Biochemist: The target is a Myb/SANT-like domain-containing protein from Brassica: MGESHQETQDPSQEQKKGSYIQWSPEKNKTLINLLLDAVASGLRGSNCTFSKFTVERRILLTLNRMHRCNKTYQHYSNRTKIMKTKYLNAAELLRFSSGFGWDPTTKRFTASKDVWAEYLKAHPKFKKFRDETFDEFDDLKLIFANPFD

The starting nanobody, numbered sequentially rather than by an antibody scheme, is: QVQLQESGGGLVQAGGSLRLSCAASGHTELLYAMGWFRQAPGKEREFVGAIKLSDGSTSYADSVKDRFTISRDNAKNTVYLEMNNLKPEDTAVYYCAARVVLIGSLSAEELYVYWGQGTQVTVSS

The predicted pose of the binder on its target:
């Protein structure tokens, strides 16, 4: 009984984008930390997923308490899909493309100007990996990477 | 769901001792740490101490270090706060609290998602 979804706008809440709510940087950081905690606690399944029980009773319960918000399982599912896709794209860059490296100090992917130019002709959606840091990459690797890789 | 029930509060003279208990029921397998917080009249609630249920390690606020001890029974459903050499400034409502994640400081109140109703401890001078 009761609603699992909240439409209430709080001044500290993220702006809506299209038909769904974006997450603030603070809530994203909390989510990542809670996912890392769940991994360290042995709660990640064999296909790199977490049970609905773990998500609702540990991750969302704590996140909603910390931020005084009402994120639902659907909010979690949408957000983690976006995070996992970004991670997998970056992992593909490193694994299957020659001339690329990862610098964990600068949080940037490294390659010569010519290597980037050639790669981005074929993969224009990867421009963000050249232009921006990916601060959470190593954390997302711990969360989403298959342990057999 | 998890329910927490405190007991053992009361009136004690300065220099005396008191033992608080907190019994956890329900989905206690979710719990990674249990702790004690206290709130004196007109003050913010403050951390007293906590115990990790996985390994029994403890953390204490500086104001109670060496006077208070947190322990648990072997069944891991009850946590105790043994308070020795009590002072009038220890007078407060004491709350048992529990959390379902291990990350972060044991003193971080915002990480505790289950709370008892509190038990009064009064230390007379």
């Amino acid at each position: 009984m009761g609603e699992s979804h909240q439409e209430t706008q709080d001044p500290s809440q993220e702006q809506k984008k299209g038909s769904y709510i974006q997450w603030s940087p603070e809530k994203n950081k909390t989510l990542i930390n809670l996912l890392l905690d769940a991994v360290a606690s042995g709660l990640r399944g064999s296909n790199c997923t977490f049970s609905k029980f773990t998500v609702e009773r540990r991750i969302l319960l704590t996140l909603n308490r910390m931020h005084r918000c009402n994120k639902t399982y659907q909010h979690y599912s949408n957000r983690t899909k976006i995070m996992k896709t970004k991670y997998l794209n970056a992992a593909e860059l490193l694994r299957f493309s020659s001339g690329f490296g990862w610098d964990p100090t600068t949080k940037r992917f490294t390659a010569s100007k010519d290597v980037w130019a050639e790669y981005l002709k074929a993969h224009p959606k990867f421009k963000k990996f050249r232009d921006e840091t990916f601060d959470e990459f190593d954390d997302l690797k711990l969360i989403f990477a298959n342990p057999f890789d | 769901q998890v329910q927490l029930q405190e007991s053992g509060g009361g009136l004690v003279q300065a220099g005396g001792s008191l033992r608080l208990s907190c019994a956890a029921s329900g989905h206690t397998e979710l719990l990674y740490a249990m702790g004690w917080f206290r709130q004196a009249p007109g003050k913010e609630r403050e951390f007293v101490g906590a115990i990790k249920l996985s390994d029994g390690s403890t953390s204490y606020a500086d104001s109670v270090k060496d006077r208070f001890t947190i322990s648990r029974d072997n069944a891991k459903n009850t946590v105790y706060l043994e308070m020795n050499n009590l002072k009038p400034e220890d007078t407060a409502v004491y709350y048992c609290a529990a959390r379902v994640v291990l990350i972060g400081s044991l003193s971080a109140e915002e990480l505790y998602v289950y709370w008892g109703q509190g038990t009064q401890v009064t230390v007379s001078s």

Structural biologist: All the structures and binding outcomes we discuss are computed, not measured.

Biochemist: Would you keep or drop a nanobody with isoleucine in place of both Leu30 and Val100, and proline in place of Glu110?

Structural biologist: Drop it; predicted binding suffers badly. Originally, Leu30 in CDR1 rests against the target's Phe53, Arg57 and Arg58. In CDR3, Val100 meets target Arg58, and Glu110 meets target Met66. The variant cannot be placed reliably, and no single substitution can be blamed.

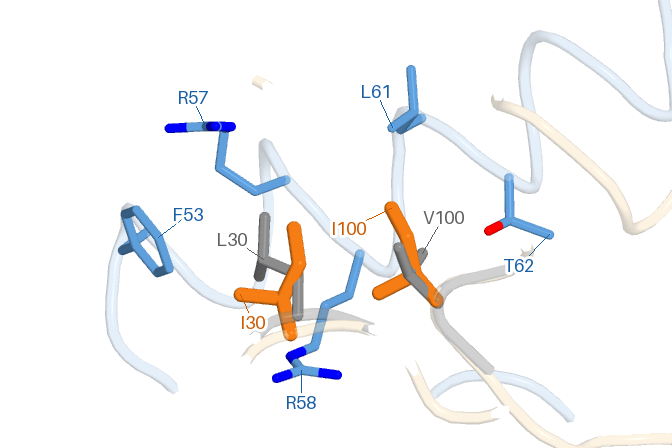
Isoleucines in place of Leu30 and Val100 are overlaid on the earlier pose near target Phe53, Arg57 and Arg58, with old side chains gray, new ones orange and target residues blue. These views use one predicted model apiece and draw its polar contacts as dashes; the discussion ignores those that don't recur across predictions.

Biochemist: Should I expect glutamate in place of Tyr32 to leave binding intact, or change it?

Structural biologist: Change it, for the better, by prediction. This CDR1 tyrosine touches and hydrogen-bonds to target Ser41 and Arg58. Glutamate gives up the serine but forms a salt bridge with the arginine, which may help. Elsewhere, two backbone hydrogen bonds disappear while the binder's Val101 and Ile103 gain packing, so charge need not be the explanation. This becomes the parent sequence, which we build on and compare against.

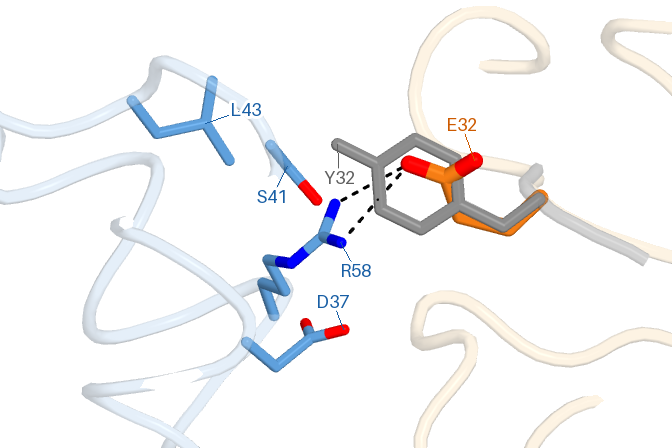
Glutamate in place of Tyr32 is shown with target Ser41, Leu43 and Arg58.

Biochemist: Up, down or flat: how does arginine in place of Glu109 affect binding?

Structural biologist: Flat, as modelled. This CDR3 glutamate only grazes target Arg65, and arginine finds no lasting partner, which probably explains why reversing the charge matters so little. Glu109 stays.

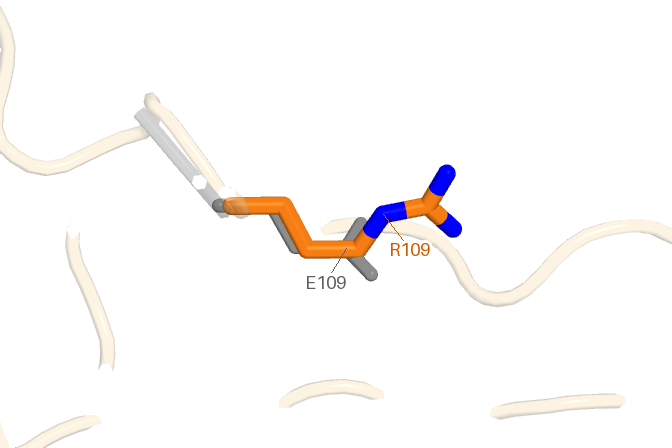
Arginine in place of Glu109 has no target residue near enough to draw.

Biochemist: Is binding lower or higher with aspartate in place of Val100?

Structural biologist: Much lower, by prediction, so valine stays. It lies against target Arg58 and hydrogen-bonds to it through the backbone. An acid might seem a natural partner for arginine, yet no dependable complex emerges. Valine's nonpolar packing may be what this spot needs.

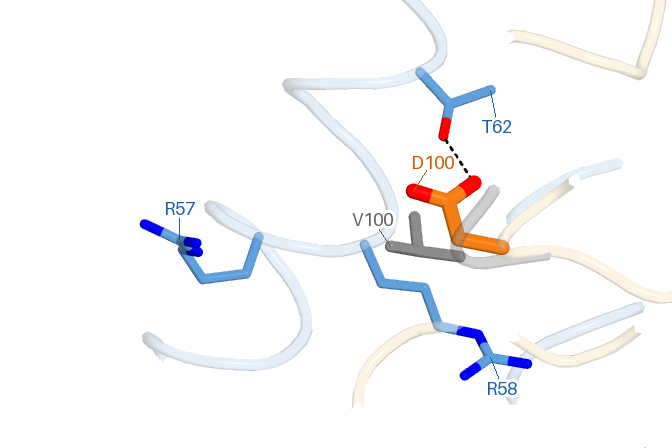
Aspartate in place of Val100 is shown with target Arg57, Arg58 and Thr62.

Biochemist: Is it true that isoleucine in place of Glu32 leaves binding unaffected?

Structural biologist: Yes, predicted binding is essentially unaffected. The salt bridge goes, and isoleucine only brushes target Arg58. However, the binder's Leu30 regains its packing and backbone hydrogen bond with that arginine, which may compensate. The parent sequence keeps Glu32.

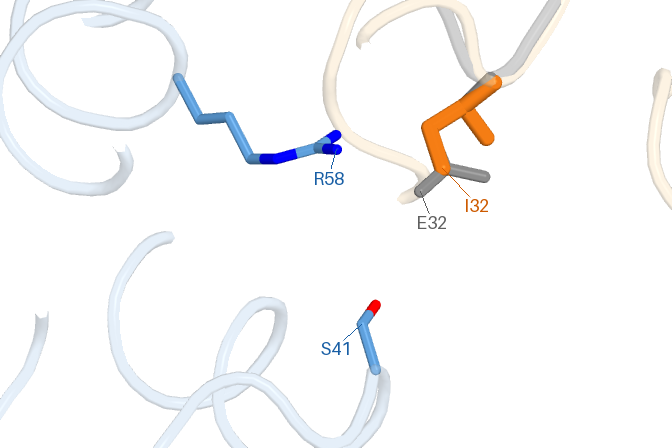
Isoleucine in place of Glu32 is shown with target Ser41 and Arg58.

Biochemist: Say what glutamine in place of Glu32 does to the interaction.

Structural biologist: It loosens the modelled interaction, so Glu32 stays. Glutamine is similar in shape and still lies against target Arg58, but it is neutral. It plausibly loses the salt bridge without the compensation seen with isoleucine.

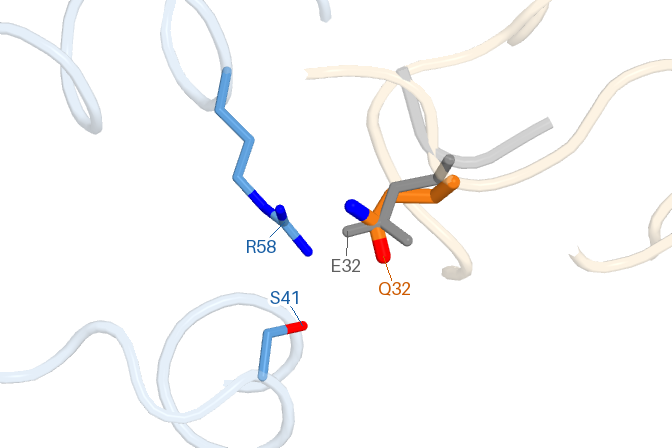
Glutamine in place of Glu32 is shown with target Ser41 and Arg58.

Biochemist: Would you keep or drop glutamate in place of Val100?

Structural biologist: Drop it; computed binding suffers greatly. Glutamate retains the backbone hydrogen bond to target Arg58 and even adds a salt bridge to target Arg57. But the binder's Leu30, Val101 and Leu102 lose contacts with target Arg57, Leu34 and Asp37, respectively. The new charge pair seems to come at the expense of the surrounding fit.

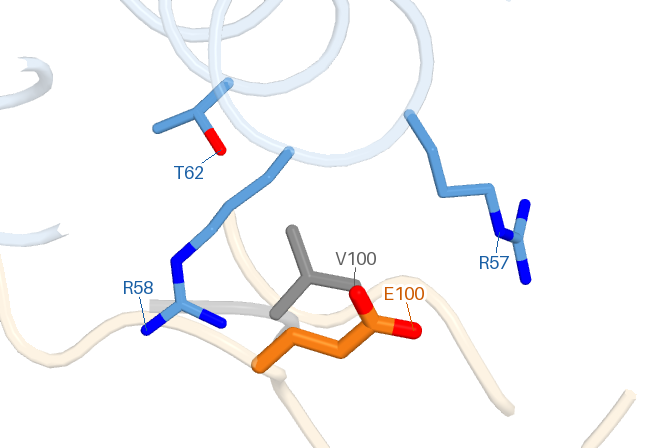
Glutamate in place of Val100 is shown with target Arg57, Arg58 and Thr62.

Biochemist: Should lysine in place of Val100 leave binding intact, or change it?

Structural biologist: Change it, much for the worse, in the prediction. Valine's contacts with target Arg58 give way to no credible arrangement. Repulsion from the target's arginines could contribute, but both acids fare badly too, suggesting a need for a compact, uncharged side chain. Valine stays.

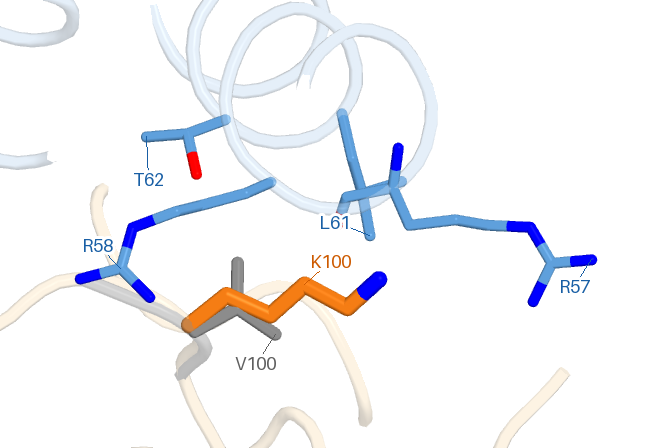
Lysine in place of Val100 is overlaid on the earlier pose near target Arg57, Arg58, Leu61 and Thr62.

Biochemist: Up, down or flat for glutamate in place of Val101?

Structural biologist: Predicted binding goes sharply down, and we retain valine. This CDR3 residue nestles against target Leu34, Arg58 and Thr62. The variant has no trustworthy placement, but burying a charge beside a leucine is probably costly.

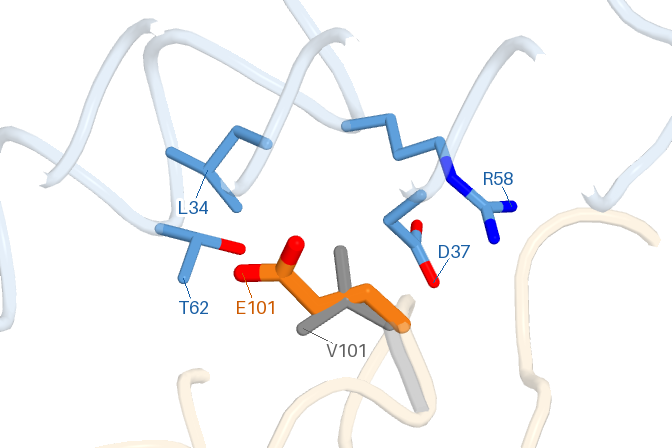
Glutamate in place of Val101 is overlaid on the earlier pose near target Leu34, Asp37, Arg58 and Thr62.

Biochemist: Is binding lower or higher with leucine in place of Ile103?

Structural biologist: Higher, as computed, and this becomes the parent sequence. At this CDR3 position both residues contact target Leu34 and Asp37, but leucine adds a backbone hydrogen bond to the aspartate. Moving the side chain's branch away from the backbone may let the loop settle better against the target helix.

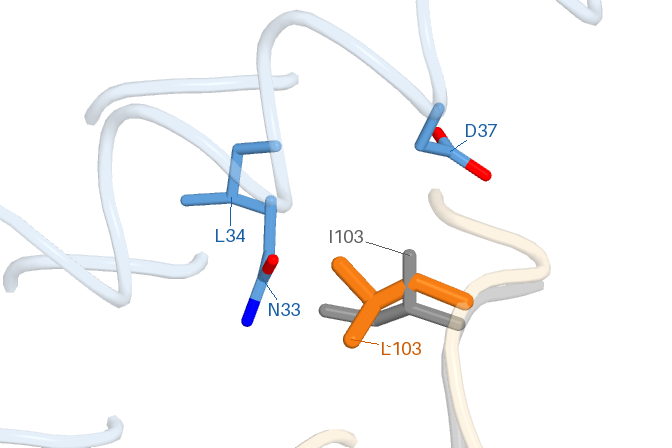
Leucine in place of Ile103 is shown with target Asn33, Leu34 and Asp37.

Biochemist: Is it true that valine in place of Leu111 leaves binding unaffected?

Structural biologist: No, predicted binding rises, and valine joins the parent sequence. The smaller CDR3 side chain still touches target Met66, while the binder's Leu103 loses its packing and hydrogen bond with target Asp37. These contacts don't explain the gain.

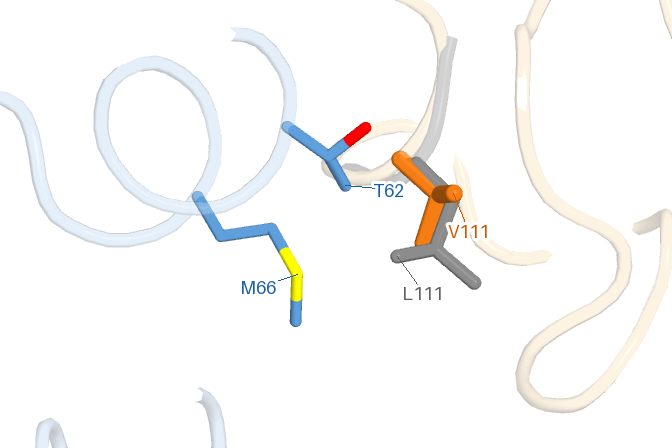
Valine in place of Leu111 is shown with target Thr62 and Met66.

Biochemist: Say what happens with glutamate in place of Leu30, valine in place of Leu103 and phenylalanine in place of Tyr114.

Structural biologist: The modelled interaction loosens greatly, so none is kept. In the parent sequence, Leu30 meets target Phe53 and Arg57, Leu103 meets target Asn33 and Leu34, and Tyr114 in CDR3 meets target Leu61. Three packing sites change together, and without a reliable complex their effects can't be separated.

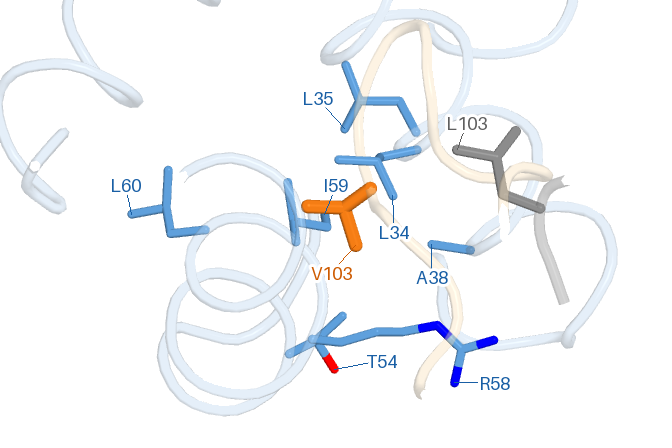
Valine in place of Leu103 is overlaid on the earlier pose near target Leu34, Ala38 and Arg58.

Biochemist: Would you keep or drop aspartate in place of Glu29?

Structural biologist: Either way; predicted binding hardly shifts. Neither acid holds a steady contact with the target from this CDR1 position, so shortening the side chain presumably changes little. The parent sequence stays as it is.

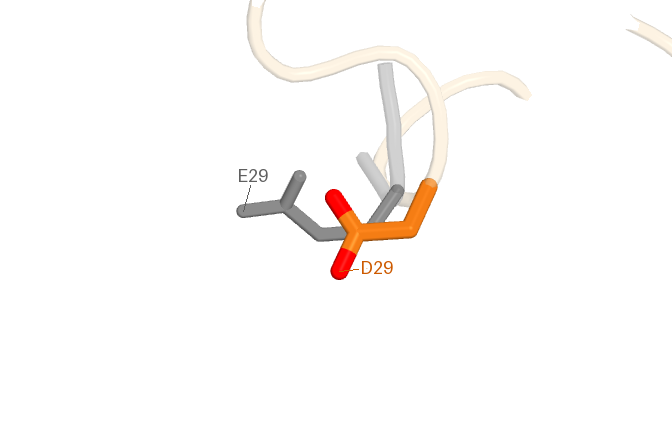
Aspartate in place of Glu29 has no target residue near enough to draw.

Biochemist: Should aspartate in place of Glu29, together with phenylalanine in place of Glu32 and lysine in place of Glu110, leave binding intact or change it?

Structural biologist: Change it, for the better, as modelled, and all three enter the parent sequence. Phe32 gives up the salt bridge but lies against both Leu43 and Arg58 of the target, and an aromatic ring generally suits both kinds of neighbour. Lys110 keeps glutamate's contact with target Met66, while Asp29 just skims target Arg58. The binder's Leu30 and Leu103 also recover backbone hydrogen bonds to target Arg58 and Asp37, respectively. Aspartate alone has little effect, but no one substitution can take the credit.

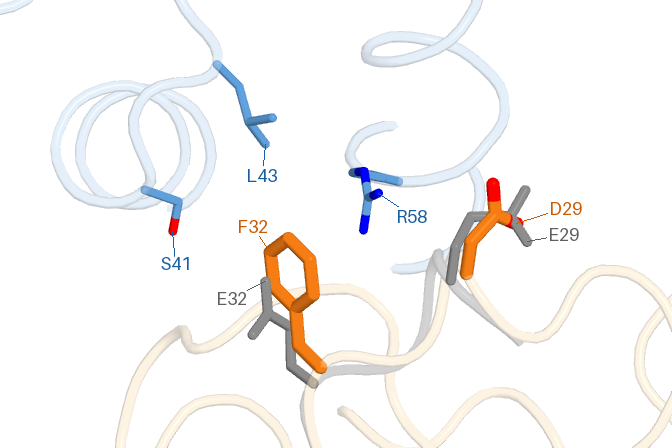
Phenylalanine in place of Glu32 and aspartate in place of Glu29 are shown with target Ser41, Leu43 and Arg58.

Biochemist: Up, down or flat for tyrosine in place of both His27 and Val100, with glutamate in place of Leu30?

Structural biologist: Far down, by prediction, so none is carried forward. In CDR1, Tyr27 leans on target Phe53, whereas histidine hardly reaches target Arg57. Glu30 retains target Phe53 but loses leucine's contacts with target Arg57 and Arg58. Tyr100 touches both arginines, while the binder's Phe32 comes away from target Leu43 and Arg58. The combination appears to disrupt CDR1 packing.

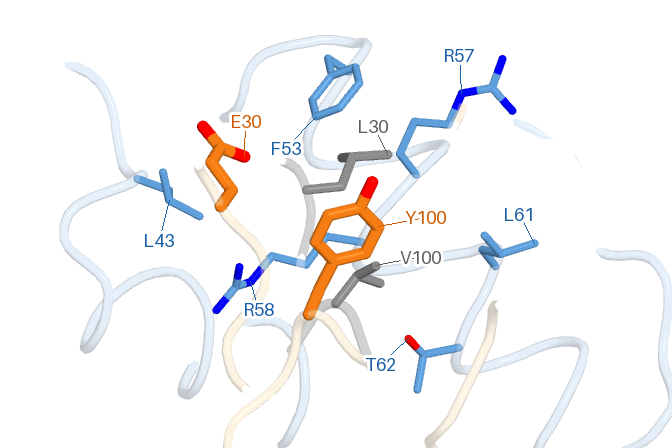
Tyrosine in place of Val100 and glutamate in place of Leu30 are shown with target Phe53, Arg57 and Arg58.

Biochemist: Is binding lower or higher with tyrosine in place of both Val100 and Leu102, and isoleucine in place of Leu103?

Structural biologist: Far lower, as computed, and the parent sequence stands. This CDR3 stretch normally makes backbone hydrogen bonds to target Arg58 and Asp37, with Leu103 also touching target Asn33, Leu34 and Met66. Two bulky rings might prevent that close approach, but there is no dependable structure to confirm it.

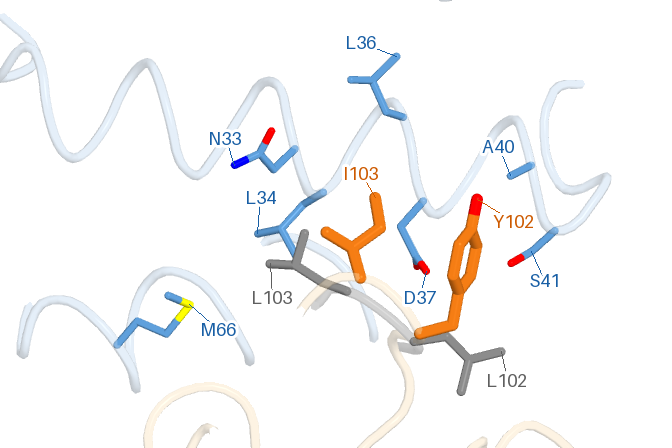
Tyrosine in place of Leu102 and isoleucine in place of Leu103 are shown with target Asn33, Leu34, Asp37 and Met66.

Biochemist: Is binding unaffected by tryptophan in place of Lys110, asparagine in place of Val111 and aspartate in place of Tyr114?

Structural biologist: No, predicted binding drops steeply, and none is kept. Lys110 rests on target Met66, Val111 lightly touches target Thr62 and Met66, and Tyr114 covers target Leu61. The variant cannot be positioned with confidence. Polar replacements may suit this greasy patch poorly, though tryptophan's bulk could also matter.

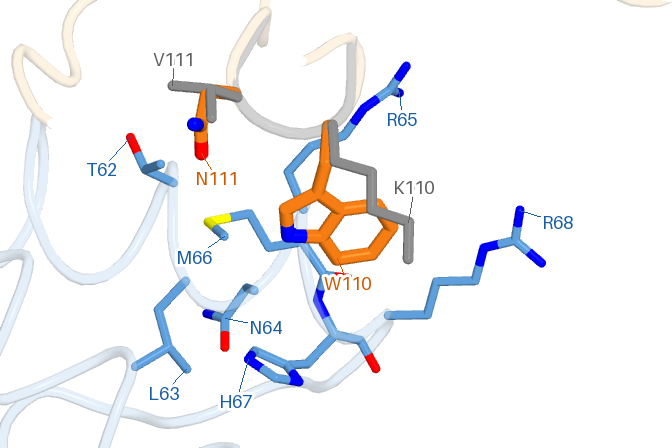
Tryptophan in place of Lys110 and asparagine in place of Val111 are overlaid on the earlier pose near target Thr62, Arg65 and Met66.

Biochemist: Which design comes out best overall?

Structural biologist: The one carrying Asp29, Phe32, Leu103, Lys110 and Val111. Its interface is confidently modelled, and its predicted binding is far better than the starting nanobody's. Its sequence is: QVQLQESGGGLVQAGGSLRLSCAASGHTDLLFAMGWFRQAPGKEREFVGAIKLSDGSTSYADSVKDRFTISRDNAKNTVYLEMNNLKPEDTAVYYCAARVVLLGSLSAEKVYVYWGQGTQVTVSS

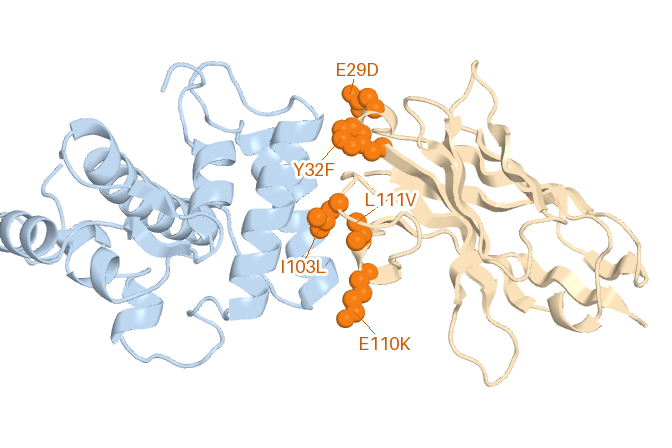
The whole complex shows the target in pale blue and the binder in pale orange, with side chains that differ from the start as orange spheres.

Biochemist: What does this target want from a binder?

Structural biologist: The predictions favor mostly nonpolar packing against its helices, with backbone hydrogen bonds to target Asp37, Arg58 and Arg65. In the binder's CDR3, that means compact valines at 100 and 101, leucine over isoleucine at 103, and valine over leucine at 111. The binder's Leu30 covers target Phe53 and the nearby arginines, while its Val113 and Tyr114 cover target Leu61, though no design isolates these three. Binder position 32 is more flexible: glutamate and isoleucine do comparably, glutamine and tyrosine trail, and phenylalanine belongs to the best combination.

The predictions argue against either charge at binder position 100 and against an acid at 101. Larger residues at 100 and glutamate at 30 are also suspect, although isoleucine and tyrosine at 100, like that glutamate, appear only in combinations. Despite the target's arginines, preserving the close fit is favored over adding a salt bridge that disturbs it.